The target is a Plasmid pRiA4b ORF-3 family protein from Bacteroidota, possibly a single domain of it, and the starting design is a 65-residue minibinder that lays two helices against it. All structures and binding effects described here are computed, and none has been measured.

Target sequence: MTFQFKIQIKNITKPPVWRRLLIADSATFERFHEVIQAAFGWEDYHMFQFSRTGYGSDEIIGIVDEEEDDDFFMAYTKLDASKVKLSEIFQFVGQKYIYIYDFGDDWTHQITLEAILDDTILNPELLAGKGACPPEDCGGVWGYANLKDILSDNKHPEYKEMKKWLGLKPKQEWDPNFFDLEKQQIAVRQS

Starting design: MEKEEIDELYEEIKKIIIELKKEIRELRKEIKKKVDVSDRAFYKKEAEGLKFIIQRLERLLNKLR

The predicted pose of the binder on its target:
């Protein structure tokens, strides 16, 4: 089977930021994380987790560390993302899940299973997307809102410093609507 | 530990992560400047070390949440 997902970063508007992708139902959650990173264009520097409801969930799928996670007094169940398959969690169209990347910036995503297809694909595929990926380490949703505000006004006191922080050339502008589907399709297929 | 003390510890860990993120960003700028493969490898190894520390601190944030 092939799963079609929509993955949208919560609490970002003008524009919203989301990606639509195909992945084999036999993929692990660790594989899913790698594909999501490629679909958005992040650099995979941070911790991640999947859960039904986000922070505070009683079941989390993530990276297991035997020394740290061997505490039998834990108030929640932690499953190994390298071992759990998507088909063990996702079973019906419309099913929702939460993906969080970077426990400091708290990039929280709504995952929606949009379709279950009979074919099994060899490589993941990026079908569509909207909005530029927020820059790595920009400070989460609030940091990204601030970044967009600064860069929308070339007379803002922090405008030049923010462009330098992003590595933009003097005449280059930040476009929050920019999404290069072909570039990200290549990244997803090669992930 | 009281909830207020836990919240203060949580915020202190976040501040440390922010400082380490600044260090990683500077290392990445140095990597882009280097033409020599061995120089780039050196800075990439340092960045991987900082990545590991950040991820350990992120695990602590989740435990304090």
């Amino acid at each position: 089977m092939t799963f079609q997902f929509k993955i949208q970063i919560k609490n970002i508007t003008k524009p919203p930021v989301w990606r639509r992708l195909l992945i084999a139902d036999s993929a692990t959650f660790e594989r899913f994380h790698e594909v999501i990173q490629a679909a958005f264009g992040w650099e995979d520097y941070h911790m991640f987790q999947f859960s039904r409801t986000g922070y505070g969930s009683d079941e989390i799928i993530g990276i297991v560390d035997e020394e740290e996670d061997d505490d039998f007094f834990m108030a929640y169940t932690k499953l190994d993302a390298s071992k759990v398959k998507l088909s063990e969690i996702f079973q019906f169209v419309g099913q929702k899940y939460i993906y969080i990347y970077d426990f400091g910036d708290d990039w929280t995503h709504q995952i929606t299973l949009e379709a279950i297809l009979d074919d099994t694909i060899l490589n993941p595929e990026l079908l569509a997307g909207k909005g530029a990926c927020p820059p790595e380490d920009c400070g989460g949703v609030w940091g990204y809102a601030n970044l967009k505000d600064i860069l929308s006004d070339n007379k803002h006191p922090e405008y030049k410093e923010m462009k330098k922080w992003l590595g933009l050339k003097p005449k280059q502008e930040w476009d929050p609507n920019f999404f290069d589907l072909e570039k990200q399709q290549i990244a997803v297929r090669q992930s | 530990m009281e909830k207020e003390e836990i919240d203060e510890l949580y915020e202190e860990i976040k501040k440390i992560i922010i400082e380490l993120k600044k260090e990683i960003r500077e290392l990445r700028k140095e990597i882009k400047k280097k033409v020599d493969v061995s120089d780039r490898a050196f800075y990439k190894k340092e960045a991987e070390g900082l990545k590991f520390i950040i991820q350990r601190l992120e695990r602590l944030l989740n435990k304090l949440r």

On the binder's first helix, Lys21 forms salt bridges with target Asp102, Asp105 and Asp137, while Arg25 lies against target Trp165. On the second, Glu58 sits among target His46, Met47 and Phe103, and Arg59 pairs with target Glu68 and Asp69. Substitutions always refer to the binder, and each round starts from the working design, the best found so far.

Round 1 changes Tyr10 to Phe, Arg25 to Thr, Arg28 to Phe and Lys51 to Asn. Tyr10 grazes target Phe103, Arg25 rests on Trp165, Arg28 pairs with Glu43, and Lys51 hydrogen-bonds to the Asp44 backbone. Computed binding goes down sharply, and no reliable pose emerges. Removing so much positive charge beside an acidic surface is a plausible cause.

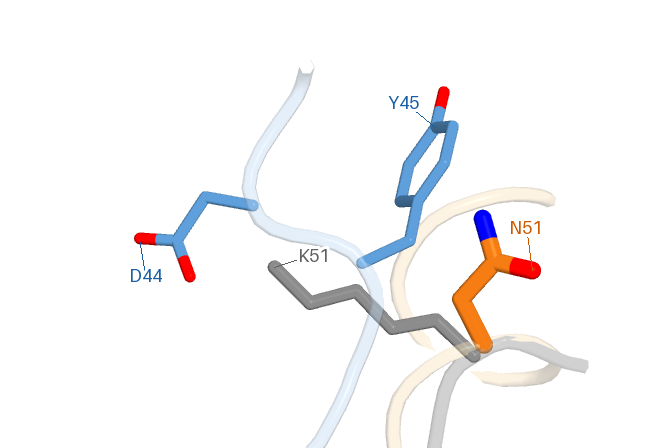
Lys51 to Asn is overlaid on the earlier pose near target Asp44 and Tyr45, with the old side chain gray, the new one orange and target residues blue. Each close-up shows one of several predicted models, with close polar atoms joined by dashes; the discussion ignores those that don't recur across predictions.

Round 2 changes Lys21 to His and Glu58 to Val. The lysine serves the target's aspartate cluster, and the glutamate hydrogen-bonds to target His46 and the backbone of Met47 and Phe103. The modelled interface deteriorates severely, leaving the binder's placement uncertain. Histidine is short and mostly neutral, and valine's side chain cannot hydrogen-bond, so both polar anchors are probably lost.

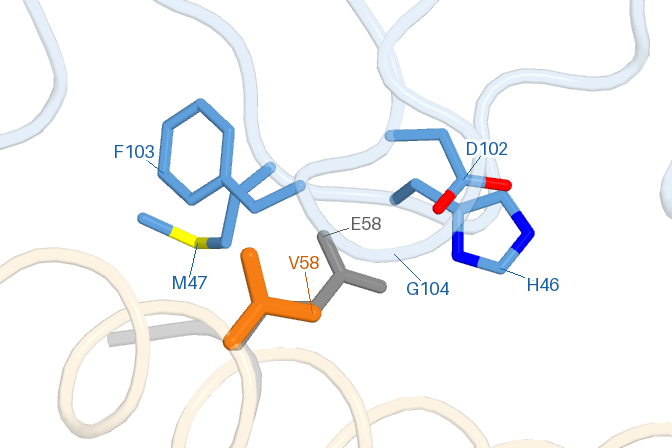
Glu58 to Val is overlaid on the earlier pose near target His46, Met47 and Phe103.

In round 3, Arg59, the partner of target Glu68 and Asp69, becomes Lys, and Asn62, hydrogen-bonded to target Gln49, becomes Met. Computed binding goes far down, with no dependable pose. Lysine keeps the charge but lacks arginine's broad hydrogen-bonding head, which may matter, although the two effects cannot be separated.

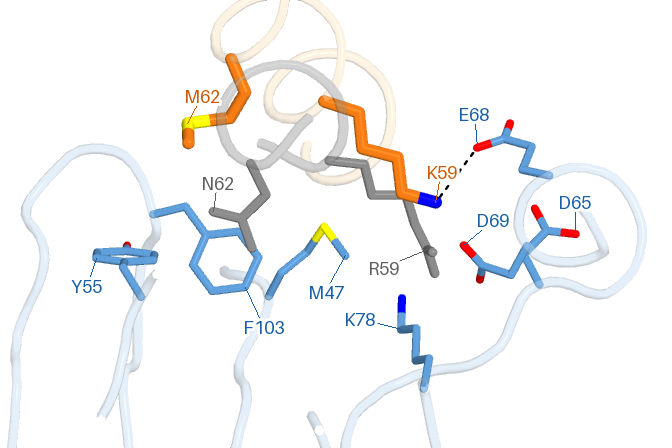
Arg59 to Lys and Asn62 to Met are shown with target Met47, Glu68, Asp69 and Phe103.

Round 4 combines Arg28 to Glu, Gln55 to Lys, Arg59 to Lys and Arg65 to Gln. The arginines pair with target Glu43, Glu68 and Asp106 respectively, and Gln55 bonds to the Tyr45 backbone. The modelled interface deteriorates greatly, and the binder finds no settled position. Repulsion between the new Glu28 and target Glu43 could contribute.

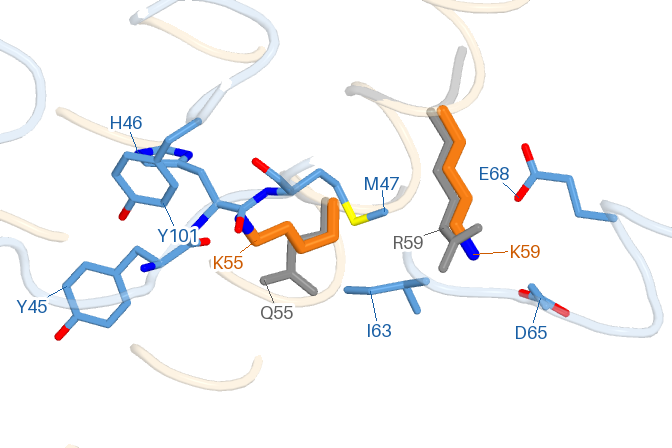
Arg59 to Lys and Gln55 to Lys are overlaid on the earlier pose near target Tyr45, Met47 and Glu68.

Round 5 changes Arg25 to Asn, Arg28 to Glu, Asn62 to His and Lys63 to Arg. The old residues touch target Trp165, Glu43, Gln49 and, faintly, Glu68, in that order. Computed binding goes down steeply, without a trustworthy pose. The first helix may miss the reach and charge of its arginines.

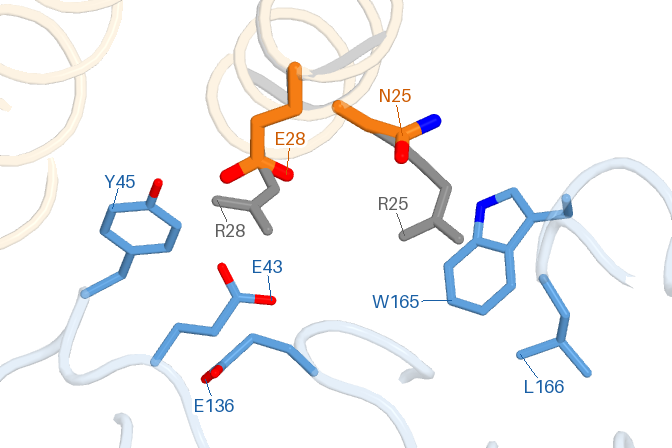
Arg28 to Glu and Arg25 to Asn are overlaid on the earlier pose near target Glu43, Tyr45 and Trp165.

Round 6 takes Lys21 to Leu and Arg59 to Glu, at positions facing the target's aspartate cluster and its Glu68 and Asp69. The modelled interface deteriorates so badly that no pose is credible. A hydrocarbon and an acid are likely poor partners for these carboxylates.

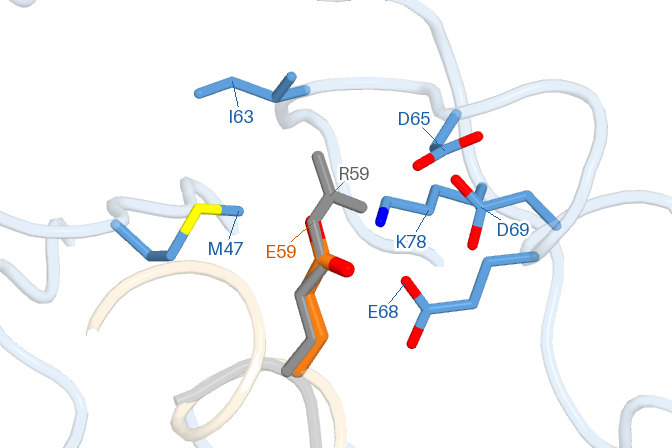
Arg59 to Glu is overlaid on the earlier pose near target Asp65, Glu68 and Asp69.

Round 7 changes Lys63 to Tyr and Arg65 to Phe. Lys63 only brushes target Glu68, whereas Arg65 bonds to target Tyr55, Phe103 and Asp106. Computed binding goes down by a wide margin. Neither ring finds a lasting contact, and the pose shifts, costing Lys21 its salt bridges to target Asp102 and Asp105. Polar contacts at the binder's end may help hold the whole arrangement in register.

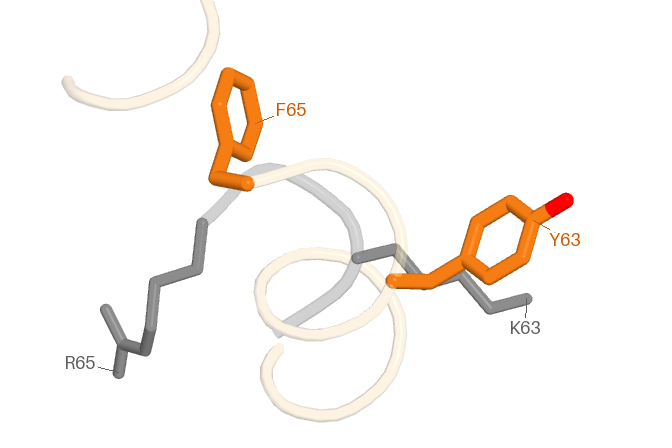
Arg65 to Phe and Lys63 to Tyr are shown with the old binder overlaid on the new pose, with no target residue near enough to draw.

Round 8 brings Lys14 to Glu, Glu58 to Leu, Arg59 to Asn and Asn62 to Ser. Lys14 skims target Gly104, and the others engage His46, Glu68 and Gln49 respectively. The modelled interface deteriorates drastically and has no clear pose, perhaps because the second helix gives up its central polar bonds.

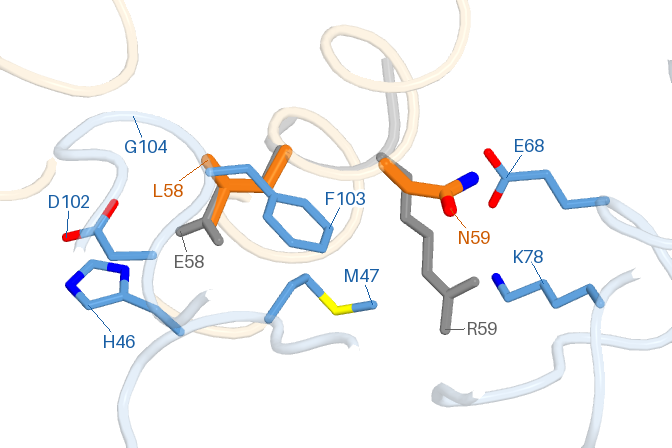
Arg59 to Asn and Glu58 to Leu are overlaid on the earlier pose near target His46, Met47, Glu68 and Phe103.

Round 9 changes Lys32 to Asn and Lys51 to Arg. Lys32 has no stable partner, while Lys51 touches target Asp44 and Tyr45. Computed binding goes up, and both substitutions enter the working design. Asn32 hydrogen-bonds to the backbone of target Lys164 and Trp165 and lies against Gly167, and Arg51 stays on Tyr45. Binder Arg28 trades target Glu43 for Trp165, and binder Lys14 and Lys29 gain salt bridges to Asp106 and Glu161. A short amide seems well suited to the exposed backbone at this target helix's end, though the credit belongs to the pair.

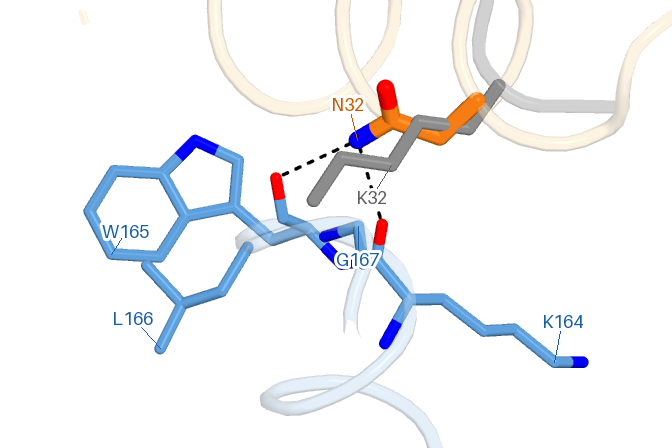
Lys32 to Asn is shown near target Lys164, Trp165 and Gly167, with the old binder overlaid on the new pose.

Round 10 changes Arg25, resting on target Trp165, to Asn, and Arg51, resting on target Tyr45, to Glu. Computed binding goes down, and the binder docks differently. Asn25 has no regular contact, while Glu51 takes the site among target His46, Met47 and Phe103 that binder Glu58 had held. That site appears to attract a carboxylate, so an extra one may invite a competing pose.

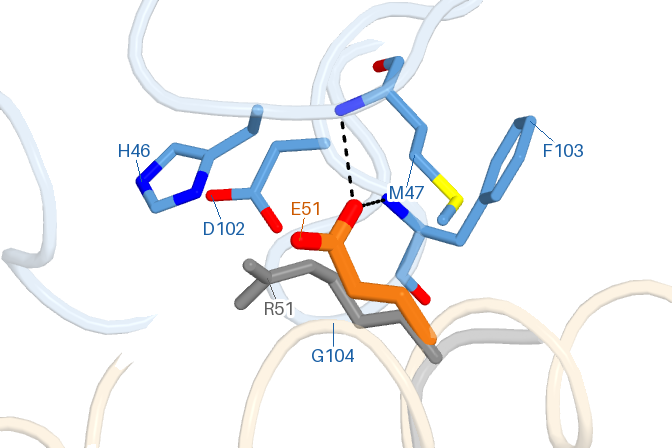
Arg51 to Glu is shown near target His46, Met47 and Phe103, with the old binder overlaid on the new pose.

In round 11, Arg28 goes to Glu and Arg65 to Gln. The former now lies on target Trp165, and the latter bonds to target Tyr55 and Asp106. The modelled interface deteriorates heavily, with no convincing pose. Every variant carrying Glu28 has fared this way, suggesting that an acid is unwelcome there.

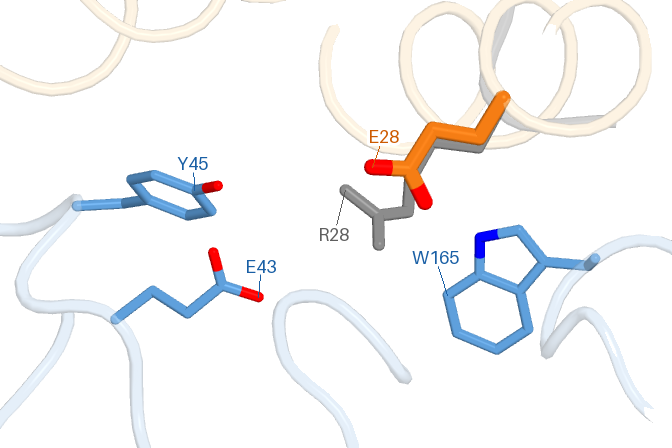
Arg28 to Glu is overlaid on the earlier pose near target Glu43, Tyr45 and Trp165.

Round 12 changes Glu58 to Tyr and Lys63 to His. Glu58 occupies its site by target His46, and Lys63 now bonds to the target's Glu68 backbone. Computed binding goes a long way down, and the pose is unresolved. Like valine and leucine, tyrosine probably cannot reproduce the carboxylate's hydrogen bonds.

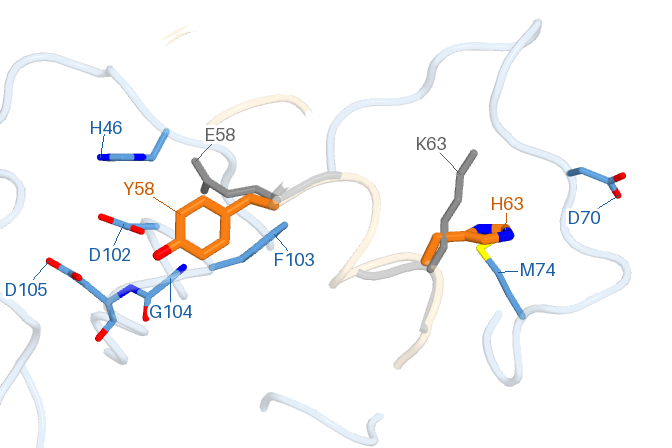
Glu58 to Tyr and Lys63 to His are overlaid on the earlier pose near target His46, Met74 and Phe103.

Round 13 makes Arg25 to Leu, Lys29 to Arg, Arg51 to Lys and Arg59 to Tyr. Arg25 and Lys29 touch target Trp165, with Lys29 also pairing with Glu161; Arg51 touches Tyr45 and Arg59 pairs with Glu68. The modelled interface deteriorates markedly. Leu25 and Lys51 keep their aromatic partners, but Arg29 hardly reaches Trp165, and Tyr59 lies against target Met47, Asp65 and Glu68 without a salt bridge. Binder Asn32 also loses its backbone bonds. Packing apparently fails to replace the lost polar contacts.

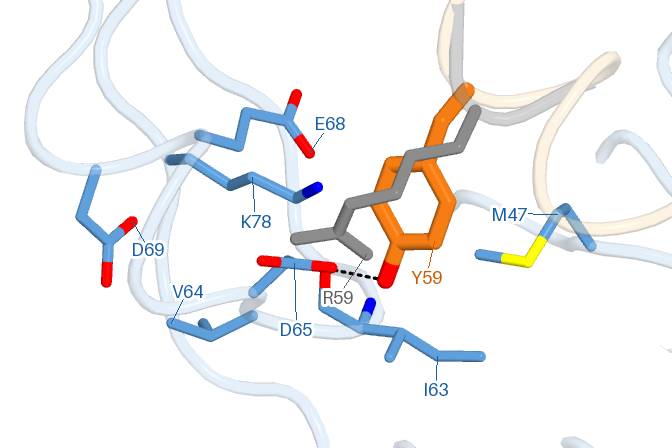
Arg59 to Tyr is shown with target Met47, Asp65 and Glu68.

Round 14 changes Lys21, at the target's aspartate cluster, to Asn, and Arg25, on target Trp165, to Tyr. Computed binding goes down sharply, and no pose can be trusted. Asparagine, like histidine and leucine, presumably lacks the length and charge that the cluster calls for.

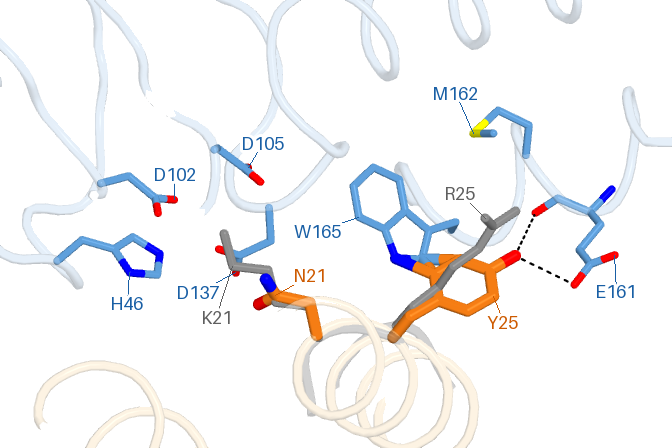
Lys21 to Asn and Arg25 to Tyr are shown with target Asp102, Asp105, Asp137 and Trp165.

Round 15 changes Lys29 to Val, Lys33 to Ser, Asn62 to Met and Arg65 to Gln. Lys29 touches target Glu161, Lys164 and Trp165, and Lys33 has no steady partner. Asn62 bonds to target Gln49 and Tyr76, and Arg65 to Tyr55 and Asp106. The modelled interface improves, and all four join the working design.

Val29 rests on target Trp165, and Ser33 just reaches Lys164. Met62 lies against target Lys78 and Phe103, keeping a backbone bond to Tyr76, while Gln65 takes over the bond to Gln49 and touches Ile60 and Tyr76. This handover may let position 62 turn hydrophobic without leaving Gln49 unpartnered. Met62 and Gln65 each appeared in losing variants, so their value seems to depend on the accompanying residues.

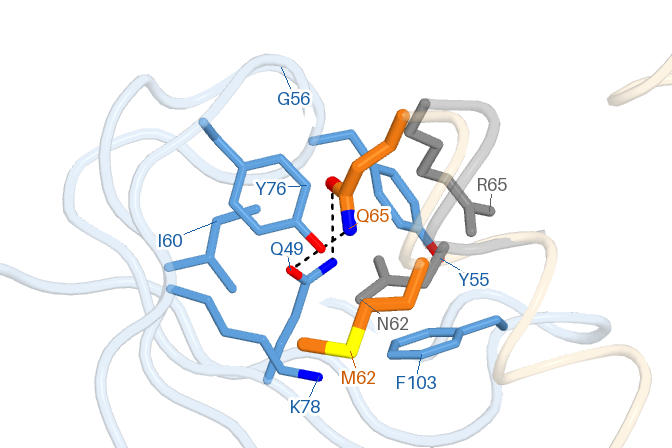
Asn62 to Met and Arg65 to Gln are shown with target Gln49, Ile60, Tyr76, Lys78 and Phe103.

Round 16 changes Arg25 to Met, Arg59 to Phe, Leu64 to Val and Gln65 to Leu. Arg25 touches target Trp165 and bonds to the Asp137 backbone, Arg59 pairs with Glu68, Leu64 grazes Phe72, and Gln65 bonds to Gln49. Computed binding goes down substantially. Met25 stays on Trp165, Phe59 lies against target Met47 and nearby acids, Val64 makes no persistent contact, and Leu65 moves to target Tyr55. Binder Glu58 also loses its bond to the Phe103 backbone. Exchanging polar bonds for nonpolar contact again seems costly.

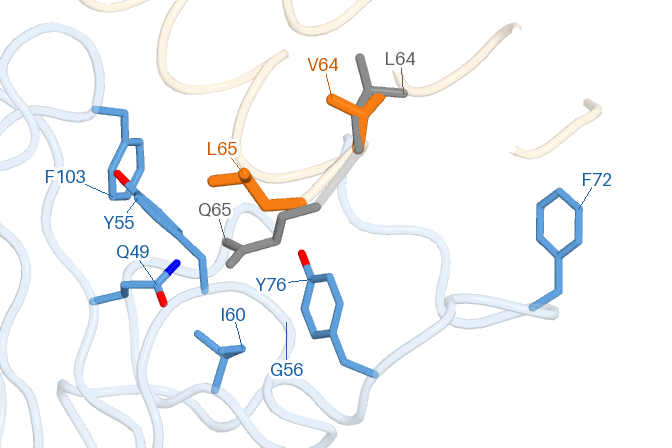
Gln65 to Leu and Leu64 to Val are shown with target Gln49, Tyr55, Phe72 and Tyr76.

The best design overall comes from round 15, carrying Val29, Asn32, Ser33, Arg51, Met62 and Gln65. Its interface is confidently modelled, and its computed binding is far above that of the start.

Final design: MEKEEIDELYEEIKKIIIELKKEIRELRVEINSKVDVSDRAFYKKEAEGLRFIIQRLERLLMKLQ

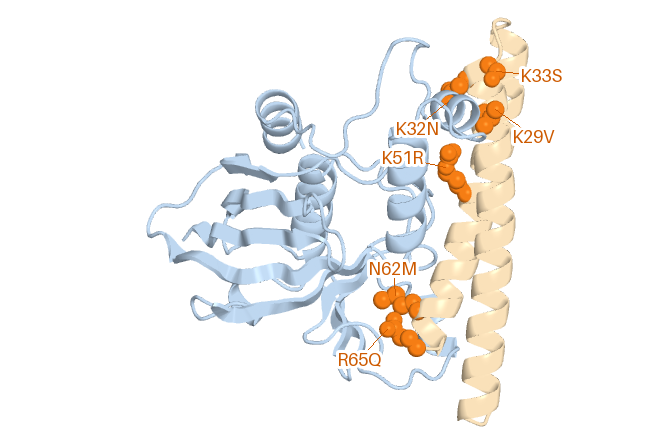
The final complex shows the target in pale blue, the binder in pale orange and side chains that differ from the start as orange spheres.

Although no substitution was tested alone, the predictions favor a consistent polar core: Lys21 for the target's aspartate cluster, Glu58 for His46 and the neighboring backbone, and Arg59 for Glu68. Around target Trp165 they favor long arginines at binder positions 25 and 28, a compact valine at 29 and a backbone-binding asparagine at 32. They also favor Arg51 on target Tyr45, and hydrophobic Met62 on Phe103 together with the amide of Gln65 at Gln49. They disfavor acids at binder positions 28, 51 and 59, aromatic rings at 63 and 65 together, and trading the core's charged side chains for nonpolar bulk.